# Reading a minibinder interface on a bacterial DUF59 protein

A loop tryptophan is the landmark of this site on the target, a bacterial DUF59 domain-containing protein. The site also takes in a strand, a helix and a loop containing prolines. The binder is a 78-residue helical minibinder. All structures and binding outcomes here are computed, not measured.

Target sequence: MSVTVEQVRGVLKTIFDPEIHLSIADLGLIYGVEVAPDGKGKDNVTVRMTLTTPACPYGPALLSKVHADLAAVPGVSDVKVDLVWIPPWDPRTMASDEAKLQMGLFELNDEDDEDQPEPAPSSSKSTK

Starting binder: GAYRHLRIVLWQFLDNFARQAPQYTEEQGERIAAALIGYGERFARRNAGLHMSEREAREFARRFRRFTLRVLDRIRRR

Backbone model:
């Protein structure tokens, strides 16, 4: 029975960033998943992923949980967790819409909304 | 459990830092190296007297730091 990319991504969806408390999959921290036969009837799994900040002090704990949970999948032989620093994580383009909402991030067009506060003018009459 | 996976992941971090070194600026390399050194020191401290003897923990932290600084030195010499 072969391990699939879908199974690996399903496991990753259940793992949460310890500071933000959102799934690392929904945050957009997973840059790639590869599954390849080990030649002995099992599969090797490689996950390329990043952290929310370059020097996150909780990074090792998070990535060790990724390693442990994937190593526990039946049929997995070896797990490699490649921590990558480039490209830098950008939640505005990489996180799911649900994650963006929970982090208080809005679409980029929101920054130029014409609804900026106007002076409360005097009514009608005189203004500008 | 957690000890073995964390030990594996720390060496994978260092290997990836070495493999990606040509892509880093000196400033990026310095920040990454500082983070990695801190990770190795915290790991050693948390496991001293548990999963490692005190001596083994100091040796781990020293070796991990030394290899990390070797990578940083390569970035700086470019």

The binder's first helix lies along the target's helix (Pro60 to Ala68) and strand (Val79 to Leu83). Its second helix meets target Ala55, Cys56, Pro60 and that tryptophan, Trp85. Each mutant carries one swap in the binder and is compared with the reference, meaning the best design so far.

## 1. Leucine in place of Gln28

The predicted verdict on leucine in place of Gln28 is a large loss. Gln28, on the second helix, has no steady contact with the target, yet the leucine mutant cannot be placed on the target with confidence. The contacts don't explain this. The starting design stays the reference.

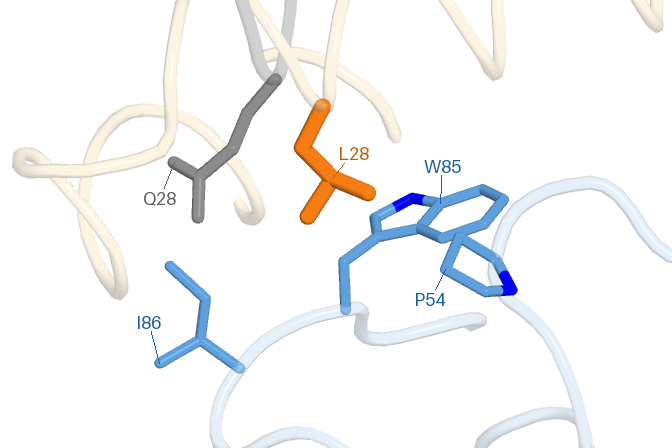
Leucine (orange) in place of Gln28 (gray), with the mutant laid onto the earlier pose and target Pro54, Trp85 and Ile86 in blue. Dashes in these pictures mark polar contacts in a single prediction; the description keeps to bonds found in a majority of the models.

## 2. Serine in place of Asn16

Scoring of serine in place of Asn16 puts its predicted binding far above the reference. On the first helix, asparagine simply rests against target Asp82. Serine hydrogen-bonds to Asp82 and the backbone of target Leu83, and packs against Leu83 too. Binder Gln20 also bonds to that backbone, while binder Phe13 trades target Leu63 for Trp85. A small hydroxyl side chain probably lets the helix settle against the strand. This mutant becomes the reference.

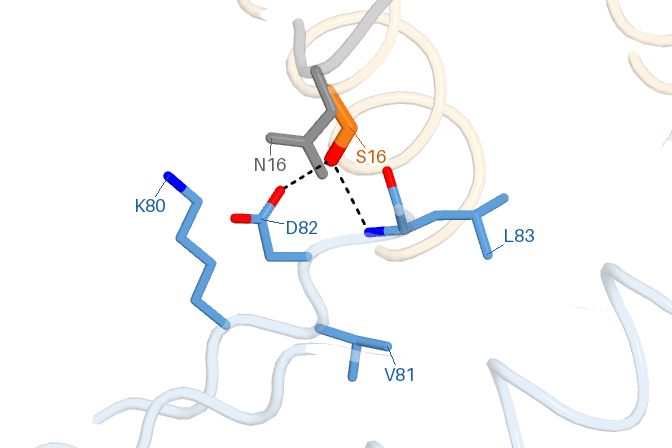
Serine in place of Asn16, beside target Lys80, Val81, Asp82 and Leu83.

## 3. Phenylalanine in place of Gln12

The computed binding call for phenylalanine in place of Gln12 is a large loss. From the first helix, glutamine hydrogen-bonds to the backbone of target Val79 and Val81 and touches Lys80. The ring contacts target His67, Lys80 and Val81 but cannot make those bonds, and the added packing apparently fails to compensate. Gln12 stays.

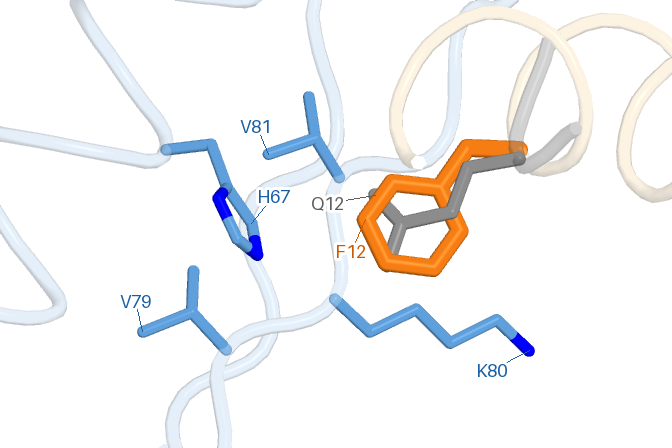
Phenylalanine in place of Gln12, with target His67, Val79, Lys80 and Val81.

## 4. Tryptophan in place of His5

With tryptophan in place of His5, the modelled mutant looks like a far worse binder than the reference. His5, early in the first helix, hydrogen-bonds to target His67 and lies against Ala68. With tryptophan no reliable bound arrangement emerges, perhaps because the double ring is too bulky beside the target's helix. The swap is dropped.

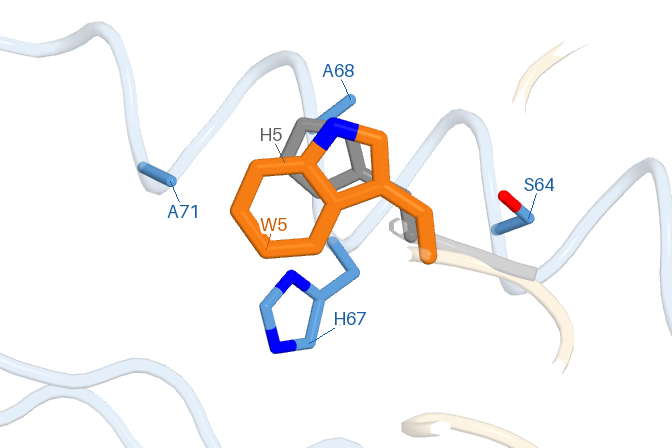
Tryptophan in place of His5, near target Ser64, His67, Ala68 and Ala71.

## 5. Methionine in place of Val9

According to the structural model, methionine in place of Val9 sharply decreases binding. Valine sits against target Leu63, Ser64 and His67, where the binder's first helix meets the target's helix. The methionine mutant's placement is too uncertain to read contacts from, but the space may suit only a compact side chain. Val9 is kept.

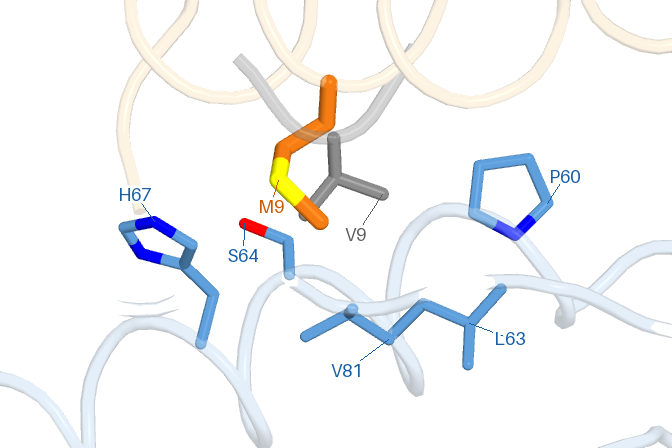
Methionine in place of Val9, among target Pro60, Leu63, Ser64, His67 and Val81.

## 6. Glutamate in place of Leu6

For glutamate in place of Leu6, the verdict is a predicted gain. Both residues pack from the first helix against target Pro60 and Ser64, with a backbone hydrogen bond to Ser64. Elsewhere, binder Phe13 moves from target Trp85 to Pro60 and Leu63, and binder Gln20 loses its bond to target Leu83. Glutamate plausibly keeps the packing through its methylene groups while offering water a polar tip. Glu6 joins Ser16 in the reference.

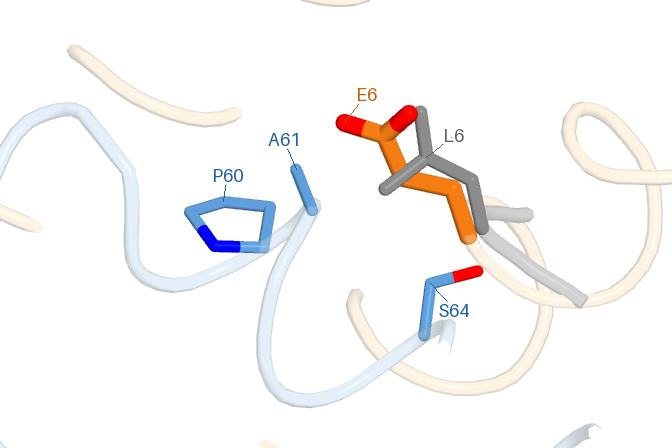
Glutamate in place of Leu6, beside target Pro60, Ala61 and Ser64.

## 7. Leucine in place of Ile8

Scoring places leucine in place of Ile8 far below the reference in predicted binding. Either isomer leans on target His67 from the first helix, so the contacts offer no explanation for so large a drop. Ile8 remains.

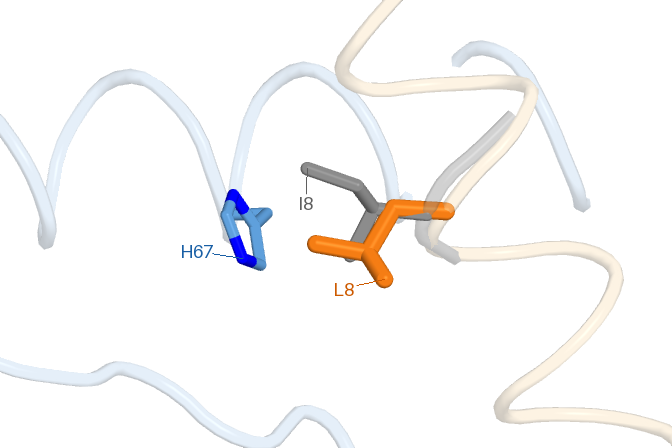
Leucine in place of Ile8, next to target His67.

## 8. Tyrosine in place of Glu6

The predicted binding call for tyrosine in place of Glu6 is essentially no change. Tyrosine keeps glutamate's contacts with target Pro60 and Ser64 and adds Ala61. Binder Phe17 reaches target Trp85 and binder Gln20 regains the Leu83 backbone, while binder His5 leaves target Ser64. A negative charge thus seems unnecessary here, and length with a polar end may be enough. The reference keeps Glu6.

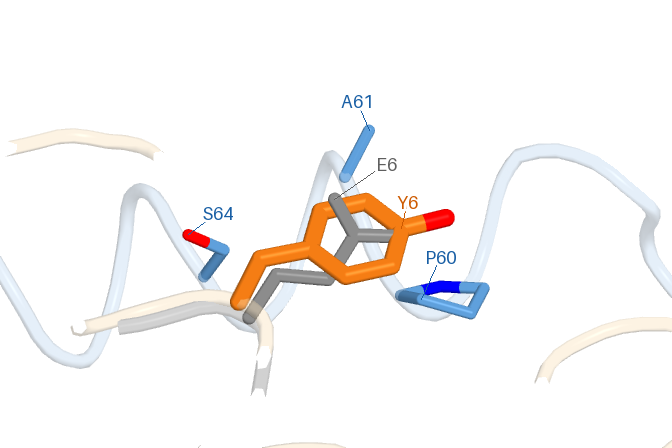
Tyrosine in place of Glu6, with target Pro60, Ala61 and Ser64.

## 9. Histidine in place of Ser16

The mutant with histidine in place of Ser16 looks, in the prediction, like a much worse binder than the reference. Serine's hydrogen bond to target Asp82 gives way to packing against Asp82 and Val84, and binder Asp15 loses its salt bridge with target Lys80. The ring is polar, but probably too large to hydrogen-bond where serine does. Ser16 stays.

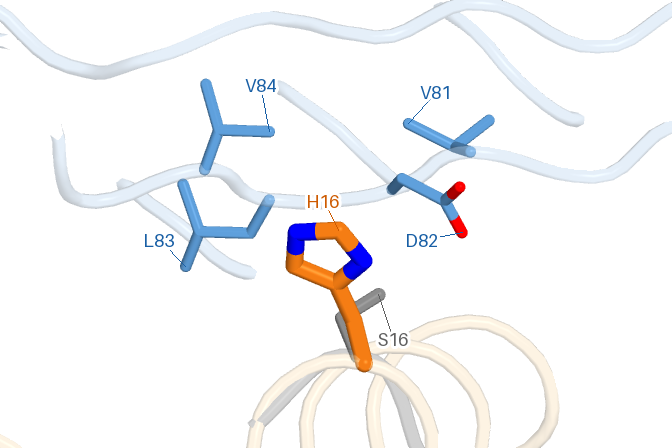
Histidine in place of Ser16, along target Val81, Asp82, Leu83 and Val84.

## 10. Aspartate in place of Glu6

In the structural model, aspartate in place of Glu6 greatly decreases binding. Aspartate keeps the backbone hydrogen bond to target Ser64 and adds a side-chain bond to it, but gives up the packing against Pro60 and Ser64. Binder Leu10 also leaves Pro60 and binder His5 leaves Ser64, although binder Gln20 regains target Leu83. With the charge unchanged, the shorter reach is the likely cause. Glu6 is retained.

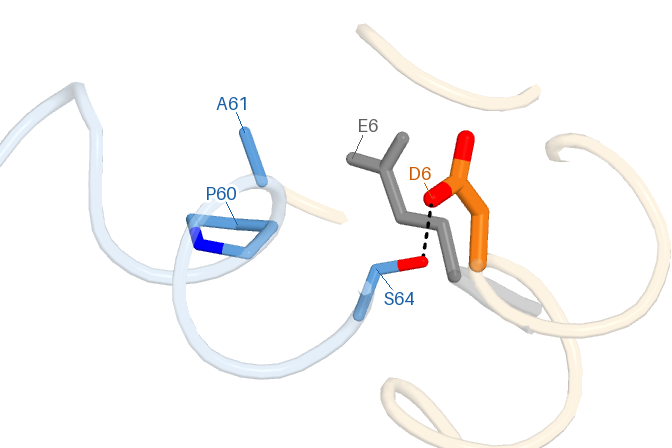
Aspartate in place of Glu6, near target Pro60, Ala61 and Ser64.

## 11. Arginine in place of His5

Arginine in place of His5 draws the verdict of a predicted loss. Like histidine, it touches target Ser64 and Ala68 and hydrogen-bonds to His67, and it also packs against His67. However, binder Ile8 loses its own contact with His67, and binder Glu6 loses its backbone bond to Ser64. The long side chain may fit at its neighbours' expense. His5 stays.

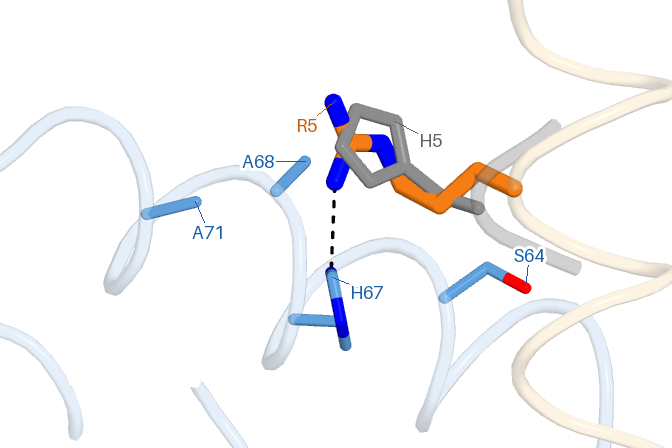
Arginine in place of His5, with target Ser64, His67, Ala68 and Ala71.

## 12. Glycine in place of Phe67

Scoring of glycine in place of binder Phe67 puts it above the reference in predicted binding. Neither residue steadily touches the target from this third-helix position, but binder Phe17 gains contact with target Trp85. Removing the ring might let the helices shift, though that is a guess, and glycine usually destabilizes a helix. Gly67 is carried forward with Glu6 and Ser16.

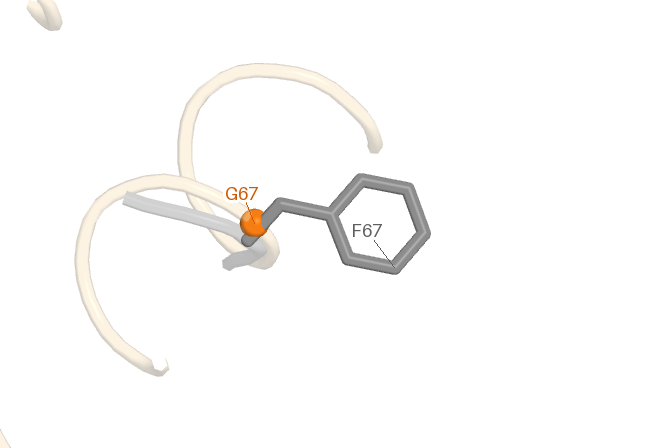
Glycine in place of binder Phe67, with no target residue close enough to show.

## 13. Phenylalanine in place of Ser16

The binding call for phenylalanine in place of Ser16 is a large predicted loss. The ring lies over target Asp82, Leu83 and Val84, without serine's hydrogen bonds to Asp82 and the Leu83 backbone. Binder Ala2 and Glu6 lose their backbone bonds to target Ser64, and binder Phe13 leaves target Gly59, though binder Tyr39 gains a bond to the target's Pro54 backbone. Bulk here seems to unseat much of the first helix. Ser16 is kept.

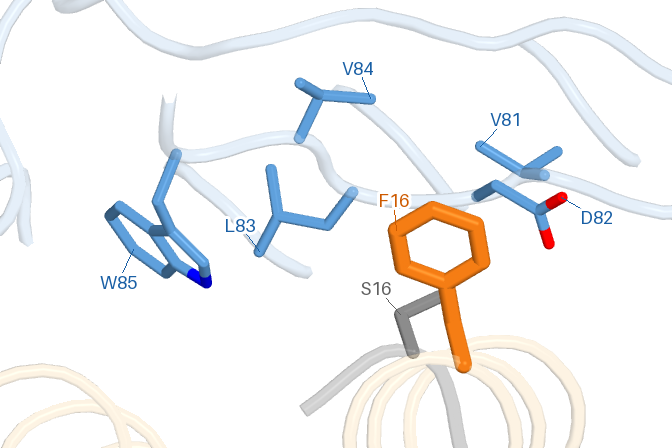
Phenylalanine in place of Ser16, beside the target stretch from Val81 to Trp85.

## 14. Leucine in place of Ala35

With leucine in place of Ala35, the modelled binder looks neither better nor worse than the reference. From the second helix, alanine touches target Ala55, whereas leucine also reaches Pro54 and Trp85. Meanwhile binder Phe17 loses Trp85, and binder Ala2 loses its backbone bond to target Ser64. These changes may roughly cancel. Ala35 remains.

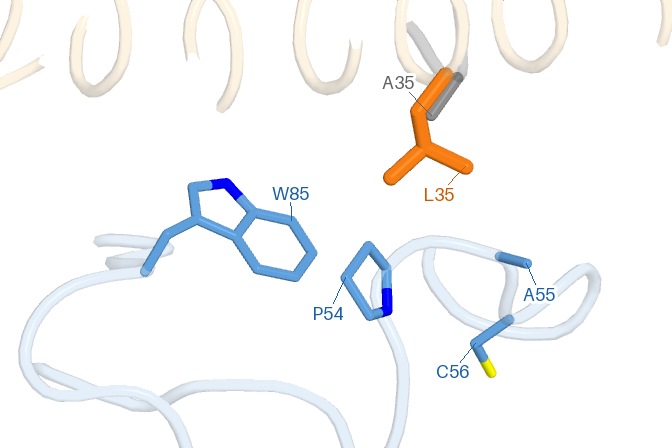
Leucine in place of Ala35, with target Pro54, Ala55, Cys56 and Trp85.

## 15. Serine in place of His5

According to the structural model, serine in place of His5 decreases binding. Serine keeps the hydrogen bond to target His67 and touches Ser64 and His67, but no longer reaches Ala68. Target Ser64 also loses its backbone bonds from binder Ala2 and Glu6 and its contact with binder Val9. Since larger and smaller replacements both fare worse, histidine's size and shape probably matter alongside its hydrogen bond. The reference is unchanged.

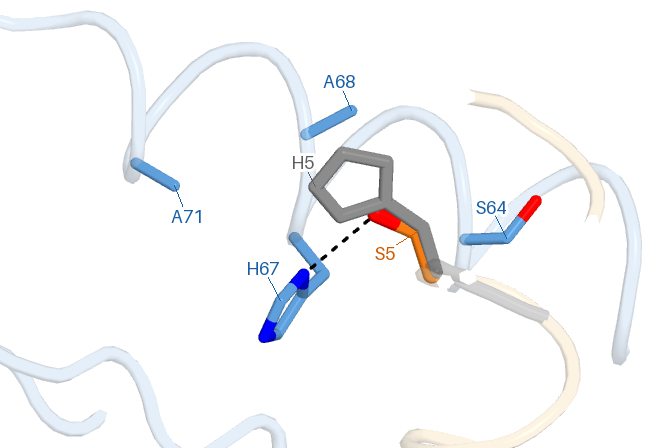
Serine in place of His5, facing target Ser64, His67, Ala68 and Ala71.

## 16. Methionine in place of Phe13

The computed verdict on methionine in place of Phe13 is a gain. From the middle of the first helix, phenylalanine covers target Gly59, Pro60, Leu63 and Leu83. Methionine keeps all but Gly59. It adds no new partner, so any advantage may come from a flexible chain fitting this hydrophobic patch more comfortably than a rigid ring. This mutant becomes the reference.

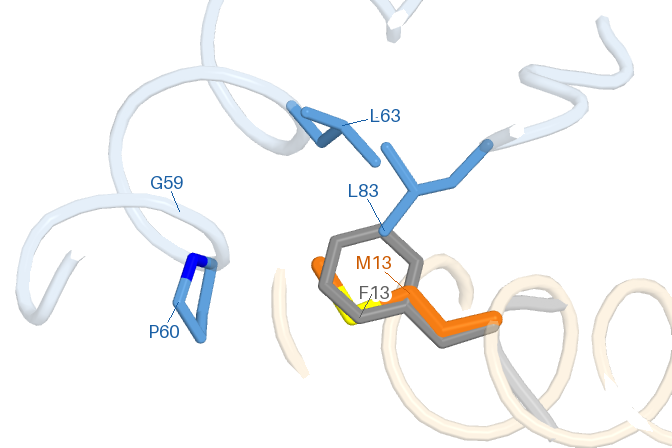
Methionine in place of Phe13, among target Gly59, Pro60, Leu63 and Leu83.

## What this target wants from a binder

The best design of the series carries Glu6, Met13, Ser16 and Gly67. It is predicted to bind far better than the start, and its interface is modelled with confidence.

Final binder: GAYRHERIVLWQMLDSFARQAPQYTEEQGERIAAALIGYGERFARRNAGLHMSEREAREFARRFRRGTLRVLDRIRRR

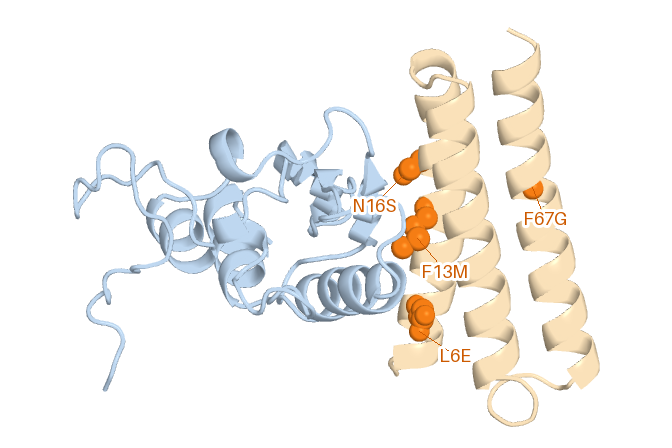
The final complex, with the target pale blue, the binder pale orange and the side chains that differ from the start as orange spheres.

The binder's first helix carries most of the interface. Facing the target's strand, the predictions favor hydrogen-bonding side chains: glutamine at position 12 for the Val79 and Val81 backbone, and a small serine at 16 for Asp82 and the Leu83 backbone. Facing the target's helix, they favor histidine at 5, the β-branched Ile8 and Val9, and a polar-ended residue at 6 long enough to reach target Pro60, either glutamate or tyrosine. Between helix and strand, they prefer methionine to phenylalanine at 13.

Binder Phe17, Tyr24 and Ile32 cover target Trp85, and binder Tyr39 bonds to the target's Cys56 backbone, but these positions are untested. Position 35 accepts alanine or leucine. Away from the interface, glycine is preferred to phenylalanine at binder position 67, for unclear reasons.

The predictions argue against rings at 12 or 16, aspartate at 6, methionine at 9, leucine at 8 or 28, and tryptophan, arginine or serine at 5. Along the strand especially, they favor keeping hydrogen bonds over touching more of the target.